Substitutions in a nanobody against a DUF2147 domain-containing protein

The target is a DUF2147 domain-containing protein from Alphaproteobacteria.

Target sequence: MLTMLFAMAAAAQSADSVVGTWHSPVKNGIIDIQKCGSSLCGTLQSGDDIKANPAAKDVNNKDEAQRGRQLKGIQMLSGFSWDGSAWSGGKVYNPSDGGTYSGKITPVDANSLKLRGCIIWPACKTDTWTRVR

Starting nanobody, numbered sequentially rather than by an antibody scheme: EVQLLESGGGEVQPGGSLRLSCAASGFTFSRSVMSWYRQAPGKQREWVSTISPSGWTVYAESVKGRFTISRDNAKNTLYLQMSSLRAEDTAVYYCAKPVRPSIYGNRNEKLYWGQGTLVTVKP

Predicted structure:
């Protein structure tokens, strides 16, 4: 019984384990995740389009006033709440089509997380992000 | 007026292939999410696949690896390439788009529907 209690304590993954710099398989995005209040903020720091053109703009944004902003540094992740096992109820901005999609971030271990993004219910896809730092 | 006109259905043997098309008009096709649904006789209409304006695709587990959704924004046309067809793929296939363009992840999203095209997989 005592040995099983130690094993259970070692298995928990904290809500804060998602903070850091992450690689996404989608266009090799590099996303910096930080806490912002009780939510998460995620900013796009690099990726295929930014490497090809560091001055690339957010040209597909549906708000014309925002199309002149650089892709590097845009907020991609926002509005998440910790539900006890995952950061849920969030939004994921995709600069490729200017769309905002629903998001859920689930910590897996110290160096991986799953991002579930939905185009429209039930069209959801889960990608595994790997820690850079 | 939104119009979605499916074509390409027909009879095919198990293991065969078909390509469905959906000609779209009355909206800005290139900015819309597009989906395929299907309805087998006596069954509820079920989701098959969705493609975002940028080409991000998602599939129902039952068709993953066998069906490919694609779009040609220059021709305002949505496609479904079906391969390795099985008897359980027999259905009327419908092209669909959301009524409201900015609703994401909503379980109760209303859709515009086409008239459907029948796919029959026979031995």
């Amino acid at each position: 019984m005592l040995t099983m209690l130690f094993a259970m304590a070692a298995a928990a993954q904290s809500a804060d384990s998602v903070v850091g710099t992450w690689h996404s398989p989608v266009k090799n995005g590099i996303i910096d995740i930080q806490k912002c209040g009780s939510s998460l903020c995620g900013t796009l720091q690099s990726g295929d389009d930014i490497k090809a053109n560091p001055a690339a703009k957010d040209v597909n944004n549906k708000d014309e006033a925002q199309r002149g902003r650089q892709l590097k540094g845009i907020q991609m992740l926002s509005g998440f709440s910790w539900d006890g096992s995952a950061w849920s109820g969030g939004k994921v901005y995709n600069p490729s089509d200017g769309g905002t999609y629903s998001g859920k971030i689930t910590p897996v271990d110290a160096n991986s997380l799953k991002l579930r993004g939905c185009i429209i219910w039930p069209a959801c896809k889960t990608d595994t992000w790997t820690r850079v730092r | 007026e939104v119009q979605l006109l499916e074509s390409g259905g027909g009879e095919v043997q198990p293991g065969g292939s078909l390509r469905l098309s959906c000609a779209a008009s009355g909206f800005t096709f290139s900015r819309s999410v597009m989906s395929w649904y299907r309805q087998a006789p006596g069954k509820q209409r079920e989701w098959v696949s969705t493609i975002s304006p940028s080409g991000w695709t998602v599939y129902a587990e039952s068709v993953k690896g066998r069906f490919t959704i694609s779009r040609d924004n220059a021709k305002n046309t949505l496609y479904l390439q079906m391969s390795s067809l099985r008897a359980e793929d027999t259905a009327v296939y419908y092209c669909a788009k959301p009524v409201r363009p900015s609703i994401y992840g909503n379980r109760n999203e209303k859709l515009y529907w086409g008239q459907g095209t029948l796919v029959t997989v026979k031995p």

Every structure and every effect on binding here is a computed prediction, not a measurement.

1. Per the model, G105Q with E109Y, both in the binder's CDR3, probably enhances recognition of the target. Where glycine only grazed the surface, glutamine rests against target S102 and C118. Tyrosine keeps glutamate's contact with target I120, adds W121 and hydrogen-bonds to that tryptophan's backbone. A ring plausibly suits this nonpolar patch better than a charge, but either substitution could be responsible. This variant becomes the current lead.

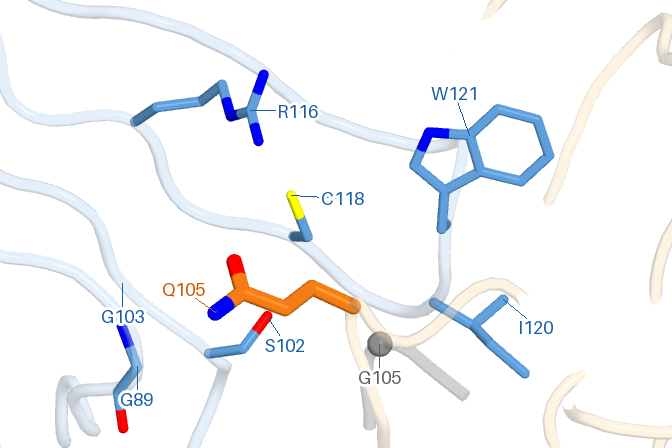
G105Q near target S102, R116 and C118, with the old side chain gray, the new one orange and target residues blue. Only one of the repeated predictions is pictured each time, with dashes for its possible hydrogen bonds; the discussion ignores those that don't recur across predictions.

2. Next we flag N106G with Y109L in CDR3: probably looser than the current lead. Binder position 106 only brushes target W121 either way. Leucine still meets target I120 but loses both the packing and the hydrogen bond with W121, while binder I103 gains target K91 and T100. The missing ring or a floppier loop could explain the decline, and we keep neither substitution.

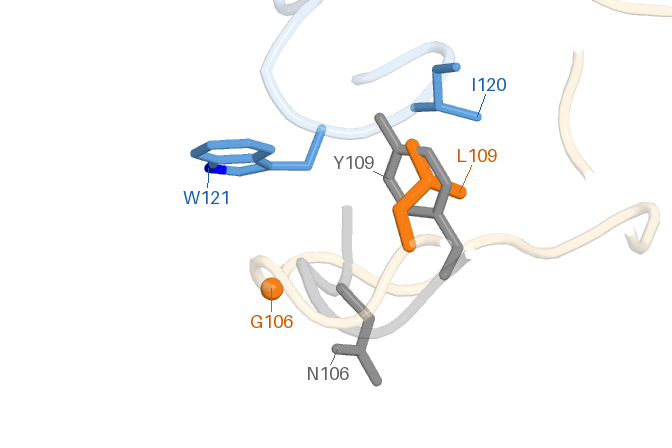
Y109L and N106G with target I120 and W121, the old binder overlaid on the new pose.

3. What is modeled here is I51W in CDR2, and it appears to impair binding. Isoleucine hardly reaches target I119, tryptophan finds no lasting partner, and binder Q105 stops resting against target S102. Perhaps the extra bulk disturbs the nanobody's own structure. Isoleucine stays.

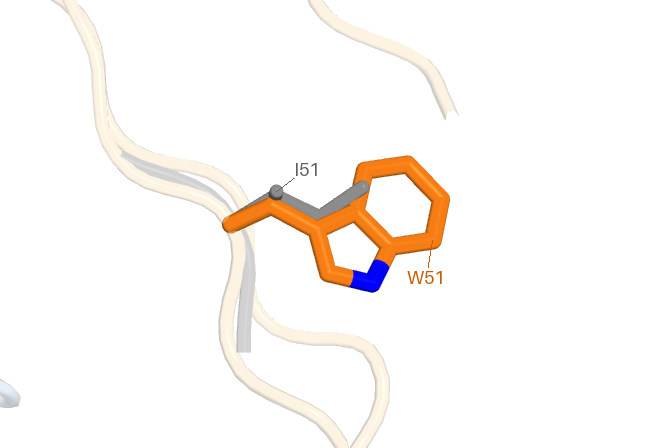
I51W, the old binder overlaid on the new pose, with no target residue near enough to draw.

4. The predicted binding verdict for P98E in CDR3: worsened. Glutamate lies against target I120, which proline only skims in this lead. Closer contact need not help: the likely costs are a charge beside a hydrocarbon side chain and the loss of proline's backbone restraint. We keep proline.

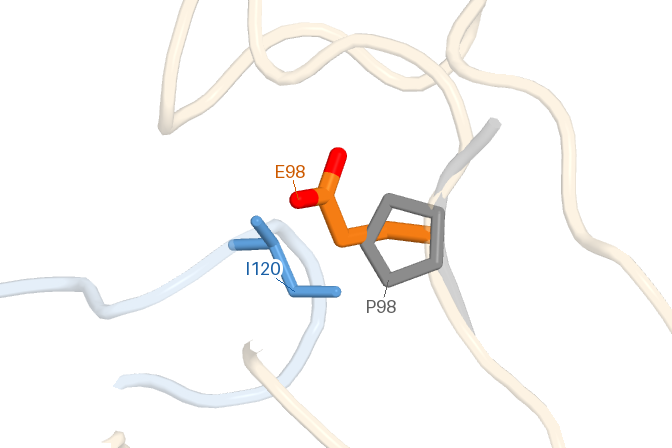
P98E beside target I120, the old binder overlaid on the new pose.

5. The binder with S54Y in CDR2 is a stronger predicted hit than the current lead. Serine touched target D97 and hydrogen-bonded to its backbone. Tyrosine gives up that bond but spreads across target K62, D97, G98, G99 and Y101. Glycines leave the backbone exposed, which probably offers a good seat for a flat ring. We carry S54Y forward.

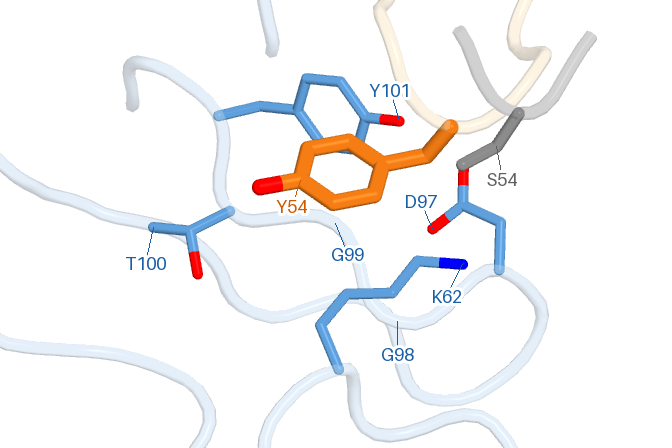
S54Y with target K62 and the stretch from D97 to Y101.

6. Y104F in CDR3 is predicted to leave binding about as it is. The tyrosine's backbone hydrogen bond with target W121 disappears, as does the bond from binder Q105 to the backbone of target S102. Phenylalanine instead settles against target I119 and I120, so nonpolar packing may offset the losses. The current lead stands.

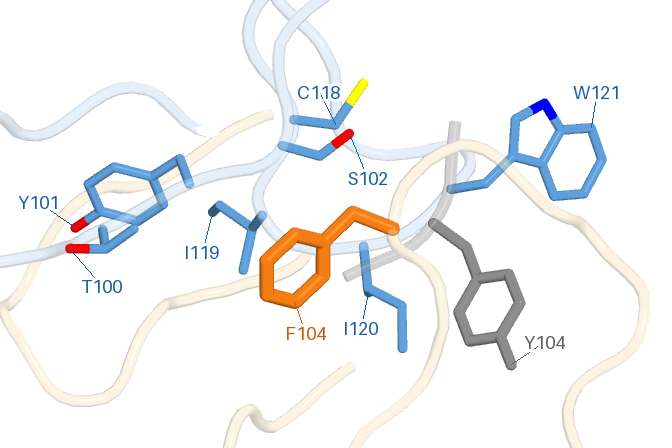
Y104F among target S102, I119, I120 and W121.

7. According to the model, T50F in CDR2 with R107L in CDR3 probably impairs recognition severely. In the current lead, threonine sits against target I119 and A123, and arginine against target W121. The variant has no reliable placement on the target, so its contacts cannot explain the result or single out either substitution. Both are dropped.

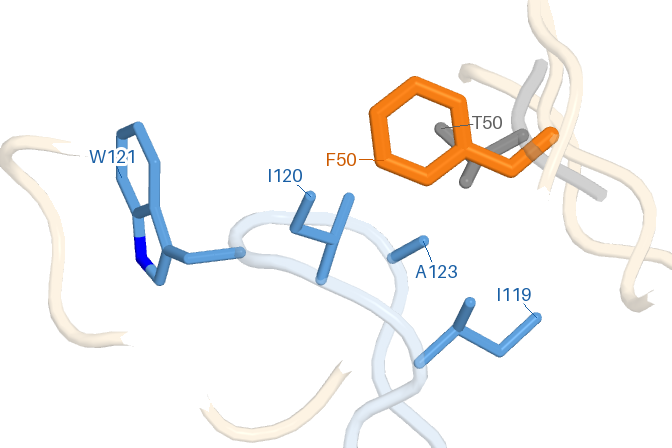
T50F with target I119, I120, W121 and A123.

8. Now we flag I103D in CDR3: probably tighter than the current lead, by computation. Isoleucine leaned on target Y101 and S102, whereas aspartate has no stable target contact. Meanwhile, binder P101 gains target I120, and binder Y104 gains target S102. The benefit seems indirect, with a water-loving residue perhaps letting the loop settle differently. I103D joins the lead.

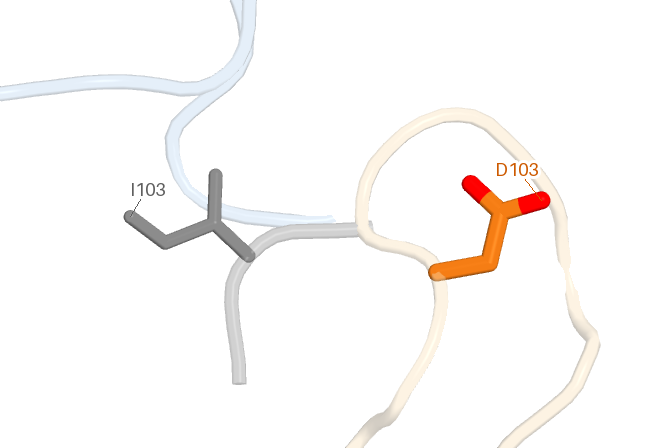
I103D, the old binder overlaid on the new pose, with no target residue close enough to show.

9. Here we model Y54G in CDR2 with Y104F in CDR3, and the pair appears to impair binding greatly. Glycine reduces tyrosine's broad footprint to a glancing touch on target D97. Phenylalanine makes only faint contact, and binder Q105 loses its hydrogen bonds to target S102. Y104F alone was neutral, which points toward Y54G, although that comparison predates I103D. Both tyrosines stay.

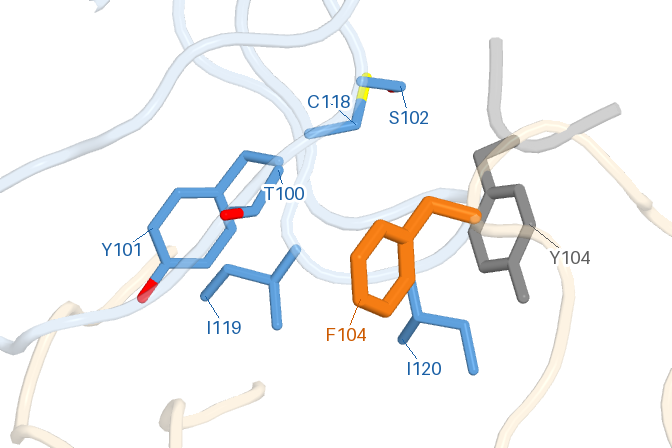
Y104F near target Y101, S102, I119 and I120.

10. The computed binding verdict for S52T in CDR2: much worse. Threonine still touches target Y101 and I119 but lacks serine's hydrogen bond to Y101. Binder Y54 loses target G98 and Y101, even as binder T57 and V58 pick up target K125. An added methyl group seems enough to shift the loop in this snug spot. We keep serine.

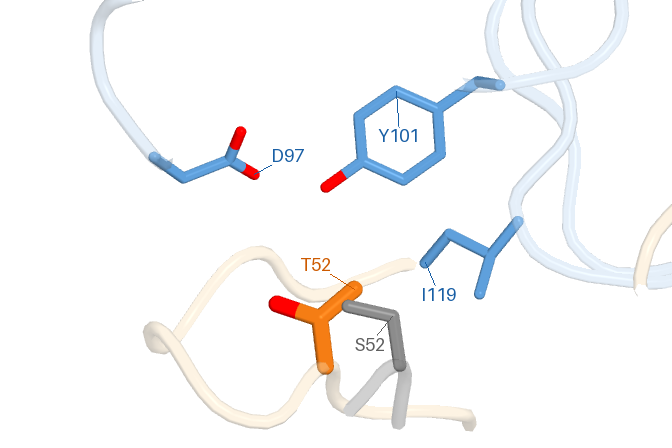
S52T with target D97, Y101 and I119.

11. The binder with Y54H in CDR2 is predicted to be a hit comparable to the current lead. Histidine holds on to target K62, D97 and G99 while letting go of G98 and Y101. A smaller flat ring apparently covers enough of this surface. The lead retains tyrosine.

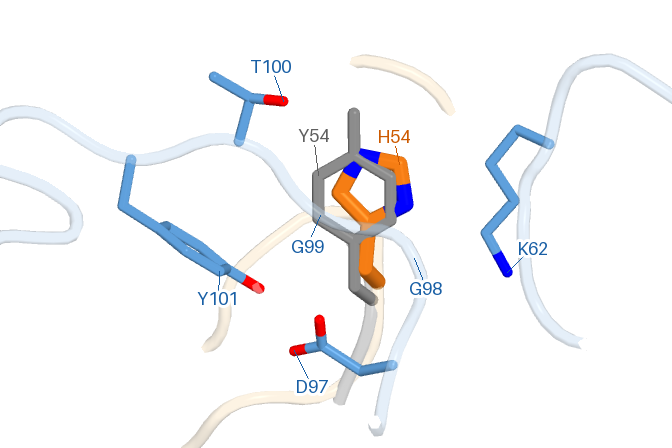
Y54H with target K62, D97, G98, G99 and Y101.

12. Y109F in CDR3 leaves modeled binding essentially unchanged. Without the hydroxyl, the hydrogen bond to the backbone of target W121 is gone, but the ring nestles against both I120 and W121. This suggests that aromatic packing can stand in for that bond. The current lead remains.

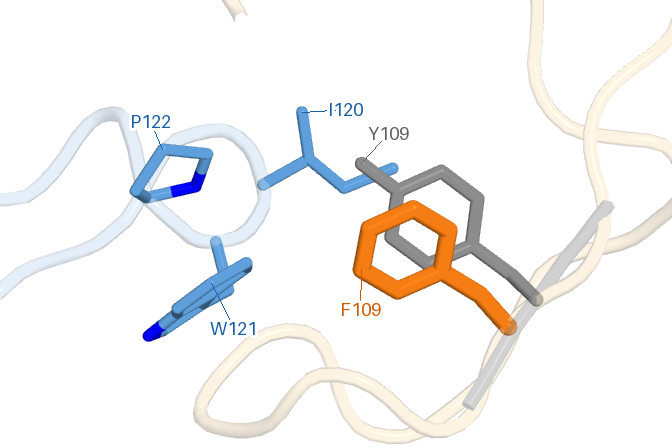
Y109F beside target I120, W121 and P122.

13. Per the model, W56L in CDR2 with Q105N in CDR3 probably impairs recognition. Leucine keeps target Y101 and I119 but loses tryptophan's reach to G117, C118 and K125. Asparagine, like glutamine, hydrogen-bonds with target S102 and R116. The shrunken footprint at binder position 56 is a plausible cause, though the pairing leaves that unproven. Neither is kept.

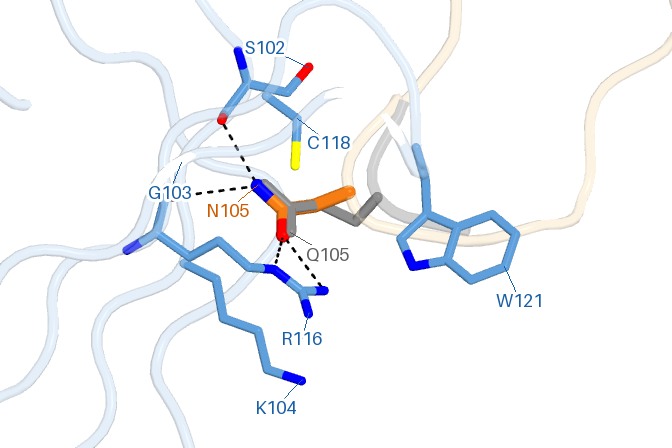
Q105N among target S102, R116 and C118.

14. We flag S52N in CDR2 with Y104I in CDR3: probably far looser than the current lead in the model. Asparagine retains target I119 but loses Y101, hydrogen bond included, and binder Y54 slips off target G98, G99 and Y101. Isoleucine preserves packing on target S102 and I120 without the backbone bond to W121. Binder R107 also nears the like-charged target R116. Any of these could contribute, and the lead stands.

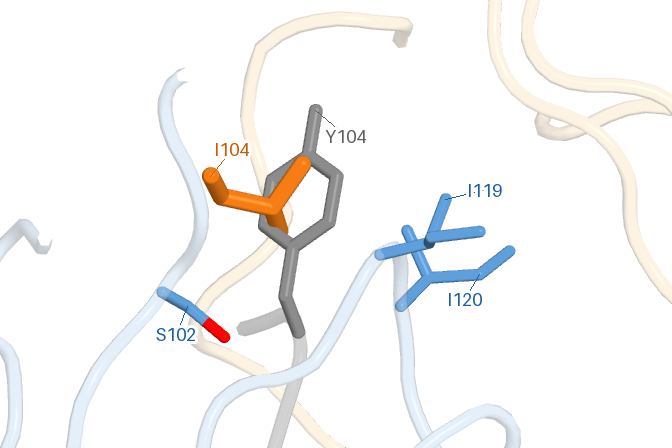
Y104I with target S102, I119 and I120.

15. What is modeled in this case is N106M with R107W in CDR3, and it appears to impair binding. Methionine reaches target S102, C118 and W121, where asparagine scarcely met W121, and tryptophan takes over arginine's contact with W121. Among other shifts, binder P98 and P101 leave target I120, and binder Y54 leaves target Y101. The added bulk may displace more useful packing than it supplies. Both are dropped.

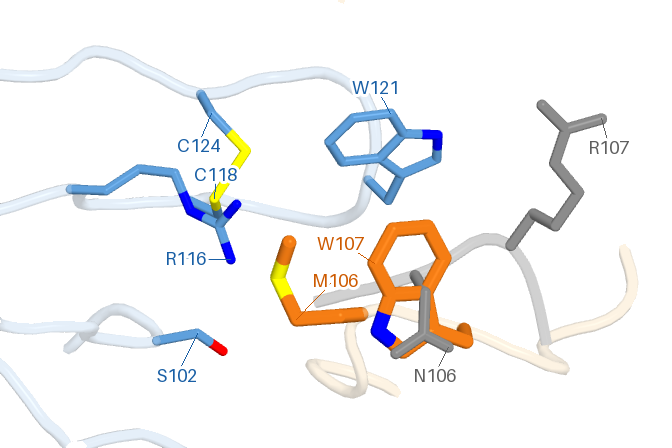
N106M and R107W near target S102, C118 and W121, the old binder overlaid on the new pose.

16. The predicted binding verdict for P98I in CDR3: worsened. Both residues lie against target I120, and binder Y109 even gains target W121, so contacts do not explain this. Since glutamate also fared worse here, proline's role may be to shape the loop. It stays.

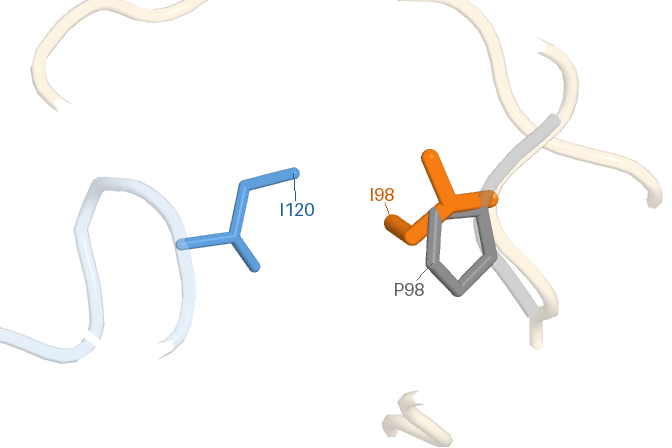
P98I beside target I120.

17. The binder with S52K in CDR2 is a much weaker predicted hit than the current lead. Lysine keeps target I119 but trades serine's hydrogen bond with target Y101 for one to the T100 backbone. Binder W56 moves onto target K62, G98 and G99, while binder Y54 loses target D97, G98 and G99. The long side chain seems to push CDR2 out of place, and we keep serine.

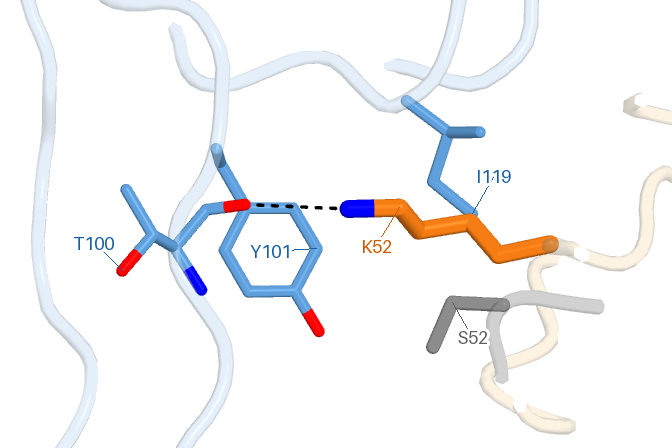
S52K with target T100, Y101 and I119.

The best design overall carries S54Y, I103D, G105Q and E109Y. It is predicted to bind far better than the starting nanobody, with a confidently modeled interface.

Final sequence: EVQLLESGGGEVQPGGSLRLSCAASGFTFSRSVMSWYRQAPGKQREWVSTISPYGWTVYAESVKGRFTISRDNAKNTLYLQMSSLRAEDTAVYYCAKPVRPSDYQNRNYKLYWGQGTLVTVKP

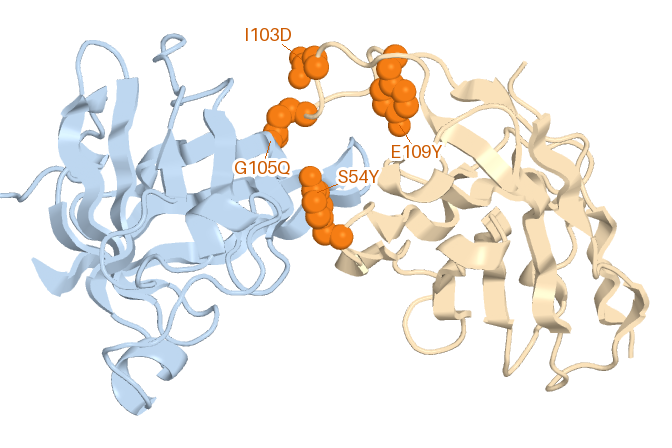
The final complex, with the target pale blue, the binder pale orange and side chains that differ from the start as orange spheres.

So what does this target want? The predictions favor covering its nonpolar stretch from I119 to A123. Binder V33, W47, T50, W56 and V58 together cover target I119, P122 and A123, while binder P98, P101, Y104, R107 and Y109 gather around target I120 and W121. Binder Q105 adds hydrogen bonds to target S102 and R116 alongside.

In the binder's CDR2, the predictions favor a small serine at 52, hydrogen-bonded to target Y101, and a flat ring at 54, either tyrosine or histidine, over the target's D97 to G99 segment. In CDR3, they favor proline at 98 and aspartate over isoleucine at 103, and they accept phenylalanine for tyrosine at either 104 or 109. Support for binder T50, W56, Q105 and R107 is less direct, since each changes only as part of a pair.

The predictions argue against enlarging binder position 52, replacing proline at 98 or putting tryptophan at 51. More tentatively, they disfavor removing the rings at 54, 56 and 109, or adding bulk at 106 and 107 together. A new contact seems worth having mainly when the neighboring residues can keep theirs.